# Antibody substitutions at an interface with YmgD

The target is the uncharacterized protein YmgD from Escherichia coli.

Target sequence: QDYNIKNGLPSETYITCAEANEMAKTDSAQVAEIVAVMGNASVASRDLKIEQSPELSAKVVEKLNQVCAKDPQMLLITAIDDTMRAIGKK

Starting antibody Fv, numbered sequentially along each chain: VH: QVQLQESGPGLVKPSQTLSLTCSFSGFSLDNALSSVGWIRQPSGKGLEWLAHIFGKDGMLYNPSLKSRLTISKDTSKNQVSLKITSVTAADTAVYFCAHMGGFGPPEEYWGQGTLVTVSS VL: DIQMTQSTSSLSASVGDRVTITCRASQSIDGDLNWYQQKPGKAVKLLIYYADLLQSGVPSRFSGSGSGTDYTLTISSLQQEDFATYFCQQDDVSPQTFGQGTKLEIK

All structures and binding outcomes here come from computation, and none has been measured.

## Loops of both chains

Q: Trial 1 combines heavy-chain N31F and A32F (CDR-H1) and F54Y (CDR-H2) with light-chain Q96Y (CDR-L3). How does it compare with the starting design?

A: Predicted affinity falls, so the start remains the baseline. Originally, the three heavy-chain residues meet target A24, S28 and the A58/V61/E62 patch, respectively, while light-chain Q96 grazes target E62. The variant has no reliably modelled pose, so contacts cannot show which substitution is responsible.

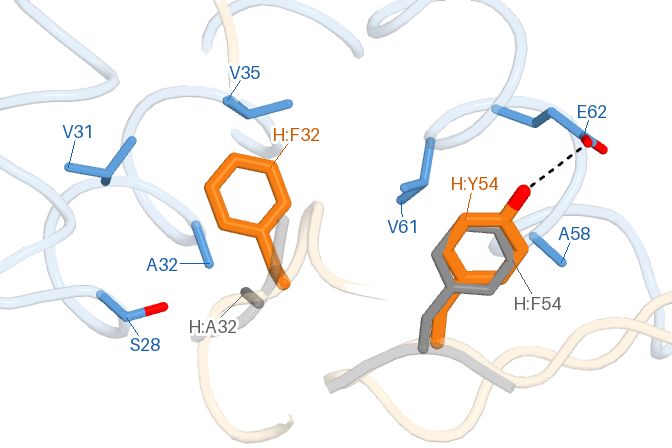
Heavy-chain F54Y and A32F are shown with target S28, V31, V61 and E62, with old side chains gray, new ones orange and target residues blue. Here and below, any dashes link polar atoms that lie close in one sampled model; some don't hold up in repeat predictions, and the text doesn't count them.

## CDR-L3 and the light-chain framework

Q: Trial 2 replaces an acid with a neutral amide through light-chain D91Q. What follows?

A: Predicted affinity rises slightly, and D91Q joins the baseline. Aspartate rests against target Q66 and forms a backbone hydrogen bond to it, whereas glutamine only brushes it. Elsewhere, heavy-chain L60 gains contact with target K59. These changes do not clearly explain the small gain.

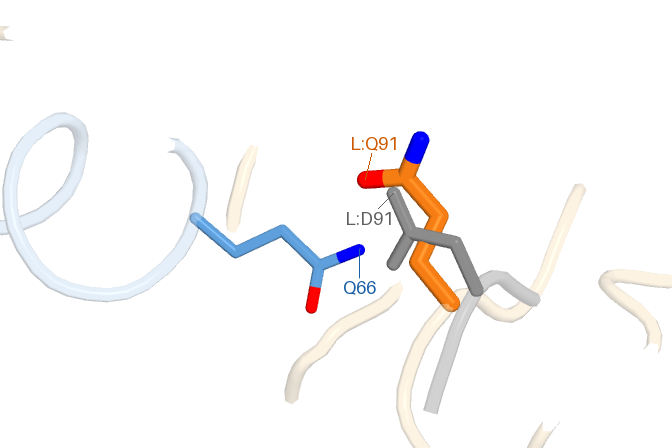
Light-chain D91Q is shown beside target Q66.

Q: Trial 3 lengthens the neighboring acid with light-chain D92E. What does the extra reach do?

A: Predicted affinity is about the same, and the baseline stays. Both acids form a salt bridge with target K63, which suggests that either length serves. A backbone hydrogen bond to target K90 disappears, while light-chain Y50 gains contact with target Q66.

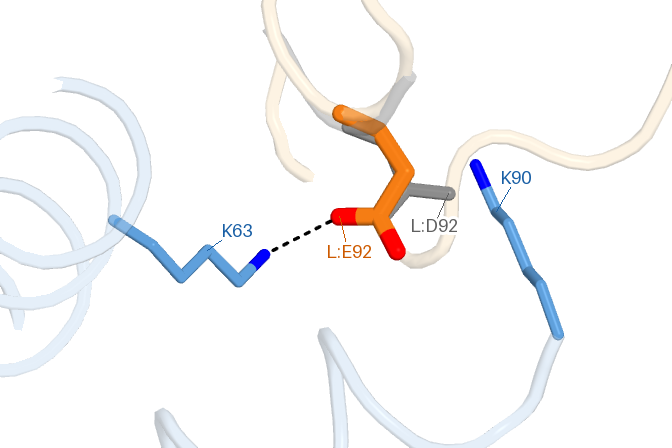
Light-chain D92E is shown with target K63 and K90.

Q: Trial 4 makes light-chain Y49L in the framework. How does leucine compare with tyrosine?

A: It underperforms in silico and is dropped. Either side chain lies against target A69, but the salt bridge from light-chain D92 to target K63 is lost, as is the contact of heavy-chain P105 with target P72. These losses may outweigh new links from light-chain D30 to target K89 and light-chain Y50 to target Q66.

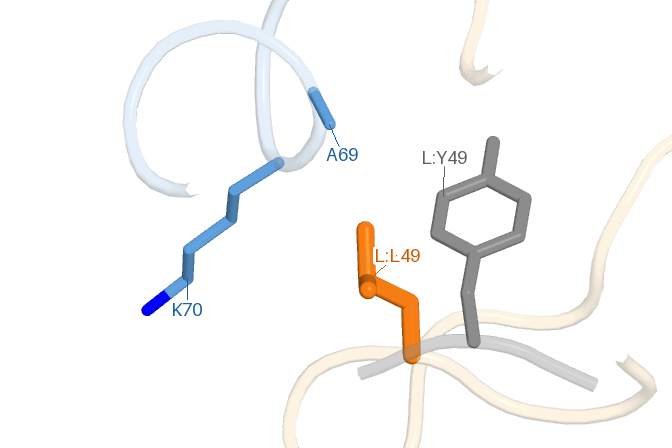
Light-chain Y49L is shown near target A69 and K70.

## Around CDR-H2 and CDR-H3

Q: Trial 5 joins heavy-chain M59Y and L60D (CDR-H2) and F103V (CDR-H3) with light-chain Q91T. What is the result?

A: The calculation disfavors the set, leaving the baseline unchanged. Heavy-chain V103 keeps several of phenylalanine's contacts but loses target L64, N65 and L76. Heavy-chain D60 trades leucine's broad packing for a salt bridge with target K59, placing its negative charge near target E62. Heavy-chain position 59 remains peripheral, and light-chain T91 gains a backbone hydrogen bond to target Q66. Lost packing and charge repulsion are plausible causes, though neither is isolated.

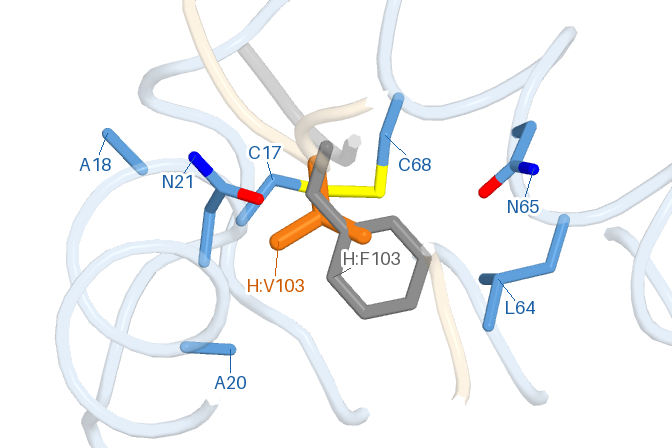
Heavy-chain F103V is shown among target C17, A20, N21, L64, N65 and C68.

Q: Trial 6 adds a small polar side chain to CDR-H3 with heavy-chain G102S. Does it matter?

A: The variant ties with the baseline in silico and is not kept. Serine hydrogen-bonds to target N21, which glycine hardly reaches. Meanwhile, the backbone hydrogen bond of heavy-chain F103 shifts from target N21 to N65, so the gain may be offset by rearrangement.

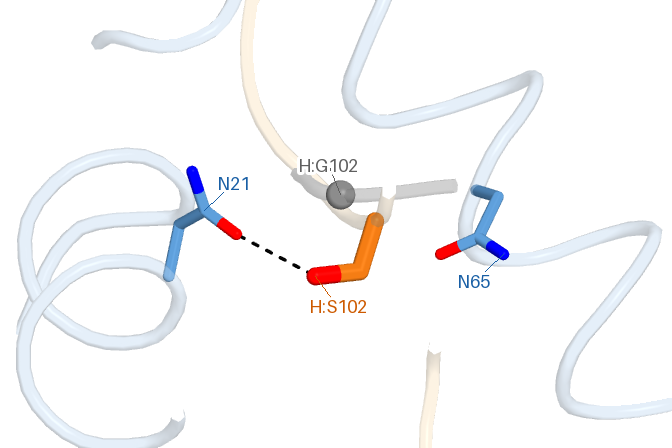
Heavy-chain G102S is shown with target N21 and N65.

Q: Trial 7 enlarges a CDR-H2 ring through heavy-chain F54W. How does it fare?

A: Predicted affinity falls, and the baseline keeps phenylalanine. That ring covers target A58, V61 and E62, while tryptophan leaves A58 and reaches N65. The larger ring may fit this helix face less well.

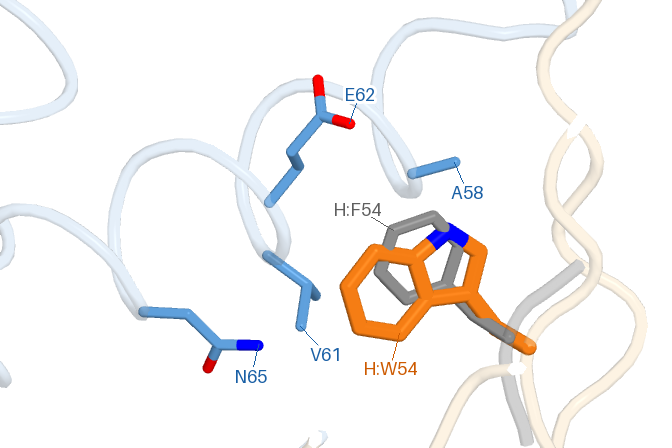
Heavy-chain F54W is shown against target A58, V61, E62 and N65.

## CDR-H1 and its partners

Q: Trial 8 combines heavy-chain A32L and P106Y (CDR-H3) with light-chain Q91D. What is the net effect?

A: Predicted affinity holds level, and none is adopted. Heavy-chain L32 settles against target V31, A32 and V61, where alanine makes little contact. Heavy-chain position 106 still only skims target A69. Light-chain D91 hydrogen-bonds to target Q66 but sits near the like charge of target E62. Gains and costs may cancel.

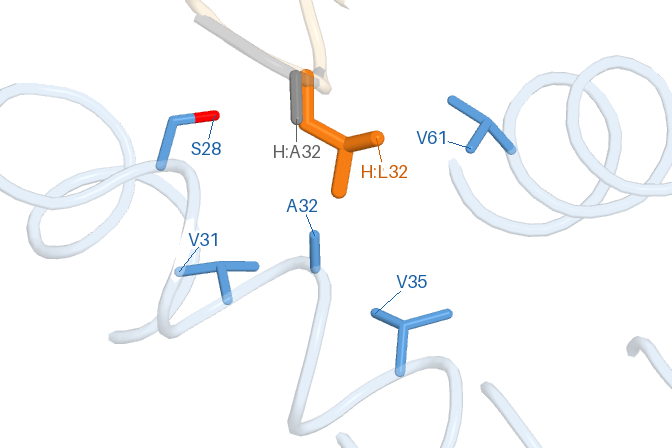
Heavy-chain A32L is shown with target S28, V31, A32 and V61.

Q: Trial 9 exchanges a branched side chain for a ring with heavy-chain L33F. What happens?

A: It outperforms the baseline in silico and replaces it. Phenylalanine keeps leucine's contacts with target A24 and V31 and its backbone hydrogen bond to N65, while adding target S28, A32, V35 and V61. It probably fills this largely nonpolar surface more completely.

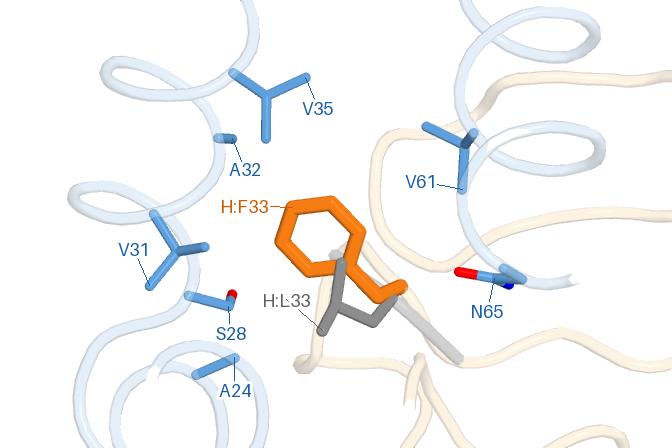
Heavy-chain L33F is shown among target A24, S28, V31, A32, V35 and V61.

Q: Trial 10 makes heavy-chain A32L, F54L, K56D and P105G, spanning that chain's three loops. How does the set perform?

A: Predicted affinity rises, and all four enter the baseline. Heavy-chain L32 retains alanine's backbone hydrogen bond to target S28 and adds packing against S28, V31, A32 and V61. Neighboring heavy-chain F33 shifts toward target A20 and N21.

Heavy-chain L54 keeps target A58 and V61 but loses E62. Heavy-chain D56 grazes target V61, where lysine has no steady contact, and heavy-chain G105 gives up proline's contact with target P72. Fuller coverage by CDR-H1 may help, but no single substitution can be credited.

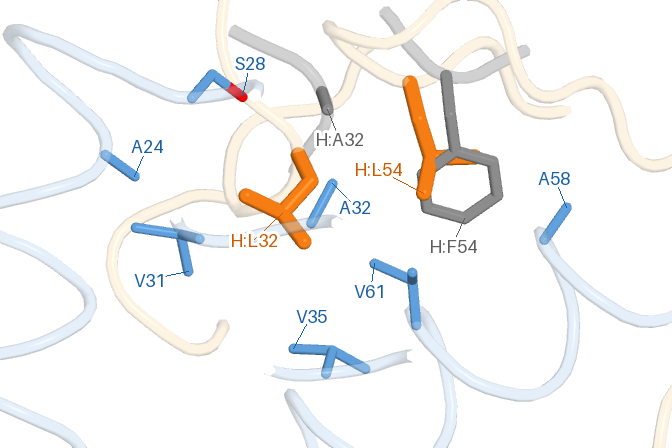
Heavy-chain A32L and F54L are shown with target S28, V31, A32, A58 and V61.

## Across the heavy-chain and light-chain surfaces

Q: Trial 11 pairs heavy-chain L32Y with light-chain D32L (CDR-L1) and Y50Q (CDR-L2). What changes?

A: The calculation finds little difference, so the baseline stands. Heavy-chain Y32 covers much the same patch as leucine and reaches target V35. Light-chain L32 still touches target Q66 but cannot keep the salt bridge with K63. Light-chain Q50 exchanges tyrosine's contacts with target K70 for a hydrogen bond to the target Q66 backbone. These trades may balance.

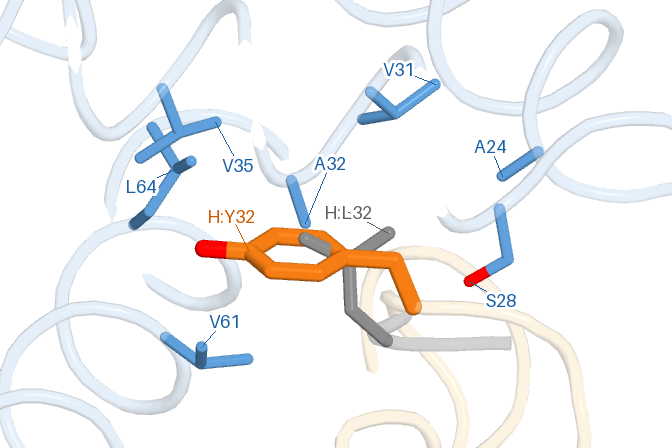
Heavy-chain L32Y is shown near target S28, V31, A32, V35 and V61.

Q: Trial 12 brings together heavy-chain L60W and F103Y and light-chain D92E. How does it compare?

A: Predicted affinity falls sharply, and the set is dropped. In the baseline, heavy-chain L60 lies along target E55, A58, K59 and E62, and heavy-chain F103 meets target C17, N21, N65, C68 and A69. No dependable pose emerges for the variant. Because light-chain D92E alone is neutral in trial 3, suspicion falls on the enlarged heavy-chain residues, singly or together.

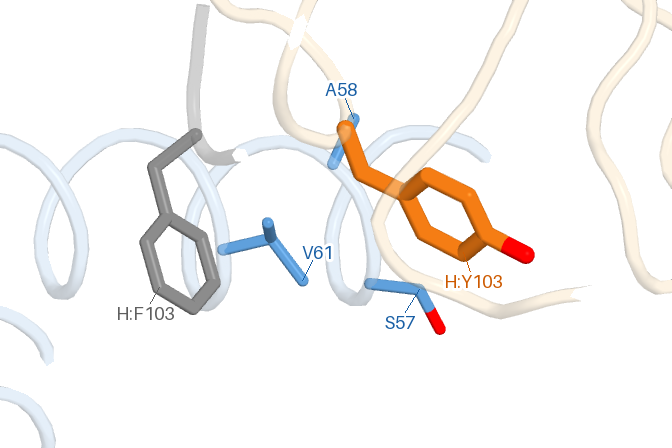
Heavy-chain F103Y is shown with target S57, A58 and V61, with the old binder laid onto the new pose.

Q: Trial 13 alters CDR-H1 and CDR-H2 with heavy-chain N31R, F33T, G58M and L60K. What is the outcome?

A: The calculation strongly disfavors it, and the baseline remains. Beforehand, heavy-chain N31 touches target A24, heavy-chain G58 skims target A58, and heavy-chain F33 and L60 both pack broadly. Removing a ring and adding charges could disrupt that packing, but the new pose is too uncertain to tell.

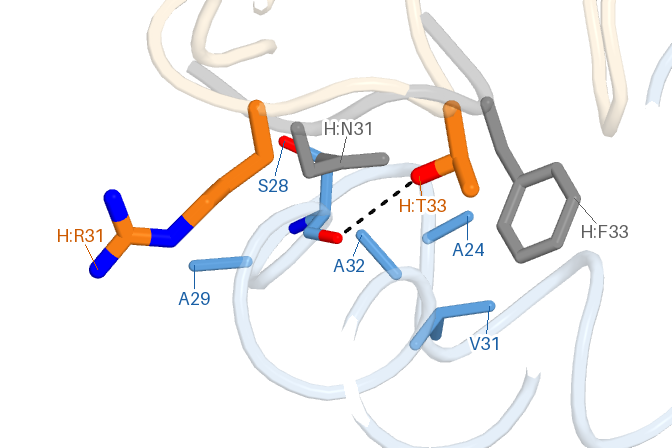
Heavy-chain F33T and N31R are shown with target A24, S28, V31 and A32, with the old binder superimposed on the new pose.

Q: Trial 14 combines heavy-chain L60Y and G102Y with light-chain Q91D. How does the design respond?

A: It underperforms by a wide margin in silico and is not kept. The tyrosines replace a leucine lying along the target's E55–E62 stretch and a glycine just touching target N21. Aspartate replaces a glutamine with a backbone hydrogen bond to target Q66. Crowding or repulsion is possible, but there is no trustworthy pose to check.

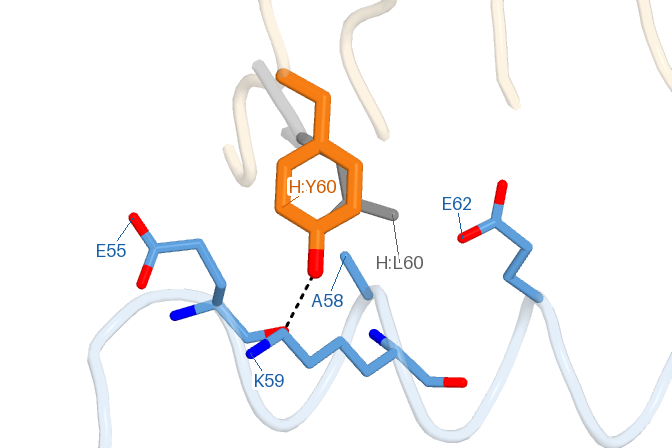
Heavy-chain L60Y is shown with target E55, A58, K59 and E62.

Q: Trial 15 makes light-chain D32N, L53R and Q96Y, one in each loop. What is the effect?

A: The calculation slightly favors the set, which joins the baseline. Light-chain L53 and Q96 make only glancing contacts. In their place, R53 hydrogen-bonds to the backbone of target A69 and K70, and Y96 rests against and hydrogen-bonds to target E62. Light-chain N32 loses the salt bridge with target K63, while light-chain D30 gains one with target K70. Together, the new polar contacts may narrowly outweigh the loss.

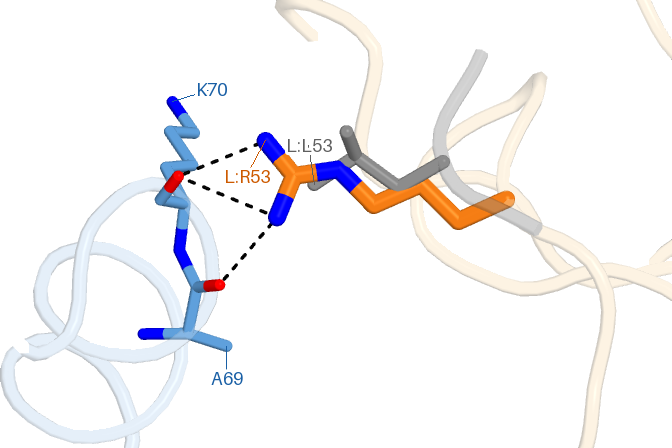
Light-chain L53R is shown beside target A69 and K70.

## The whole interface

The best design comes from trial 15 and far outperforms the start in silico, with a confidently predicted interface. It carries heavy-chain A32L, L33F, F54L, K56D and P105G, plus light-chain D32N, L53R, D91Q and Q96Y.

Its sequence: VH: QVQLQESGPGLVKPSQTLSLTCSFSGFSLDNLFSSVGWIRQPSGKGLEWLAHILGDDGMLYNPSLKSRLTISKDTSKNQVSLKITSVTAADTAVYFCAHMGGFGGPEEYWGQGTLVTVSS VL: DIQMTQSTSSLSASVGDRVTITCRASQSIDGNLNWYQQKPGKAVKLLIYYADRLQSGVPSRFSGSGSGTDYTLTISSLQQEDFATYFCQQQDVSPYTFGQGTKLEIK

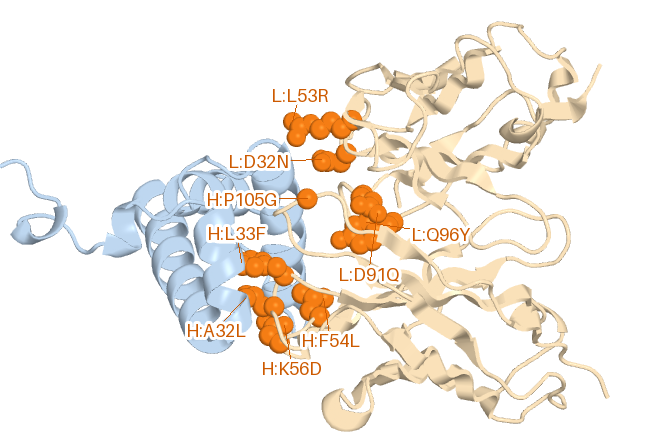
The final complex shows the target in pale blue and the binder in pale orange, with side chains that differ from the start as orange spheres.

The predictions favor nonpolar heavy-chain side chains against YmgD's helices. Heavy-chain L32 and F33 cover the patch around target V31 and V61, with phenylalanine at 33 the best-supported single substitution. Heavy-chain L54 and L60 lie around target A58, and heavy-chain F103 spans target C17, N21, N65 and C68.

Around this core, the predictions favor complementary polar groups. Heavy-chain H52 and light-chain Y96 hydrogen-bond to target E62, and light-chain R53 reaches the target backbone at A69 and K70. Heavy-chain K66 pairs with target E55, and light-chain D30 and D92 with target K70 and K63, respectively. Neutral glutamine is slightly preferred to aspartate at light-chain position 91.

The predictions disfavor tryptophan at heavy-chain position 54 and leucine at light-chain position 49. Every combination replacing heavy-chain L60 or F103 also underperforms in silico, so keeping both is the safer choice, although neither is tested alone.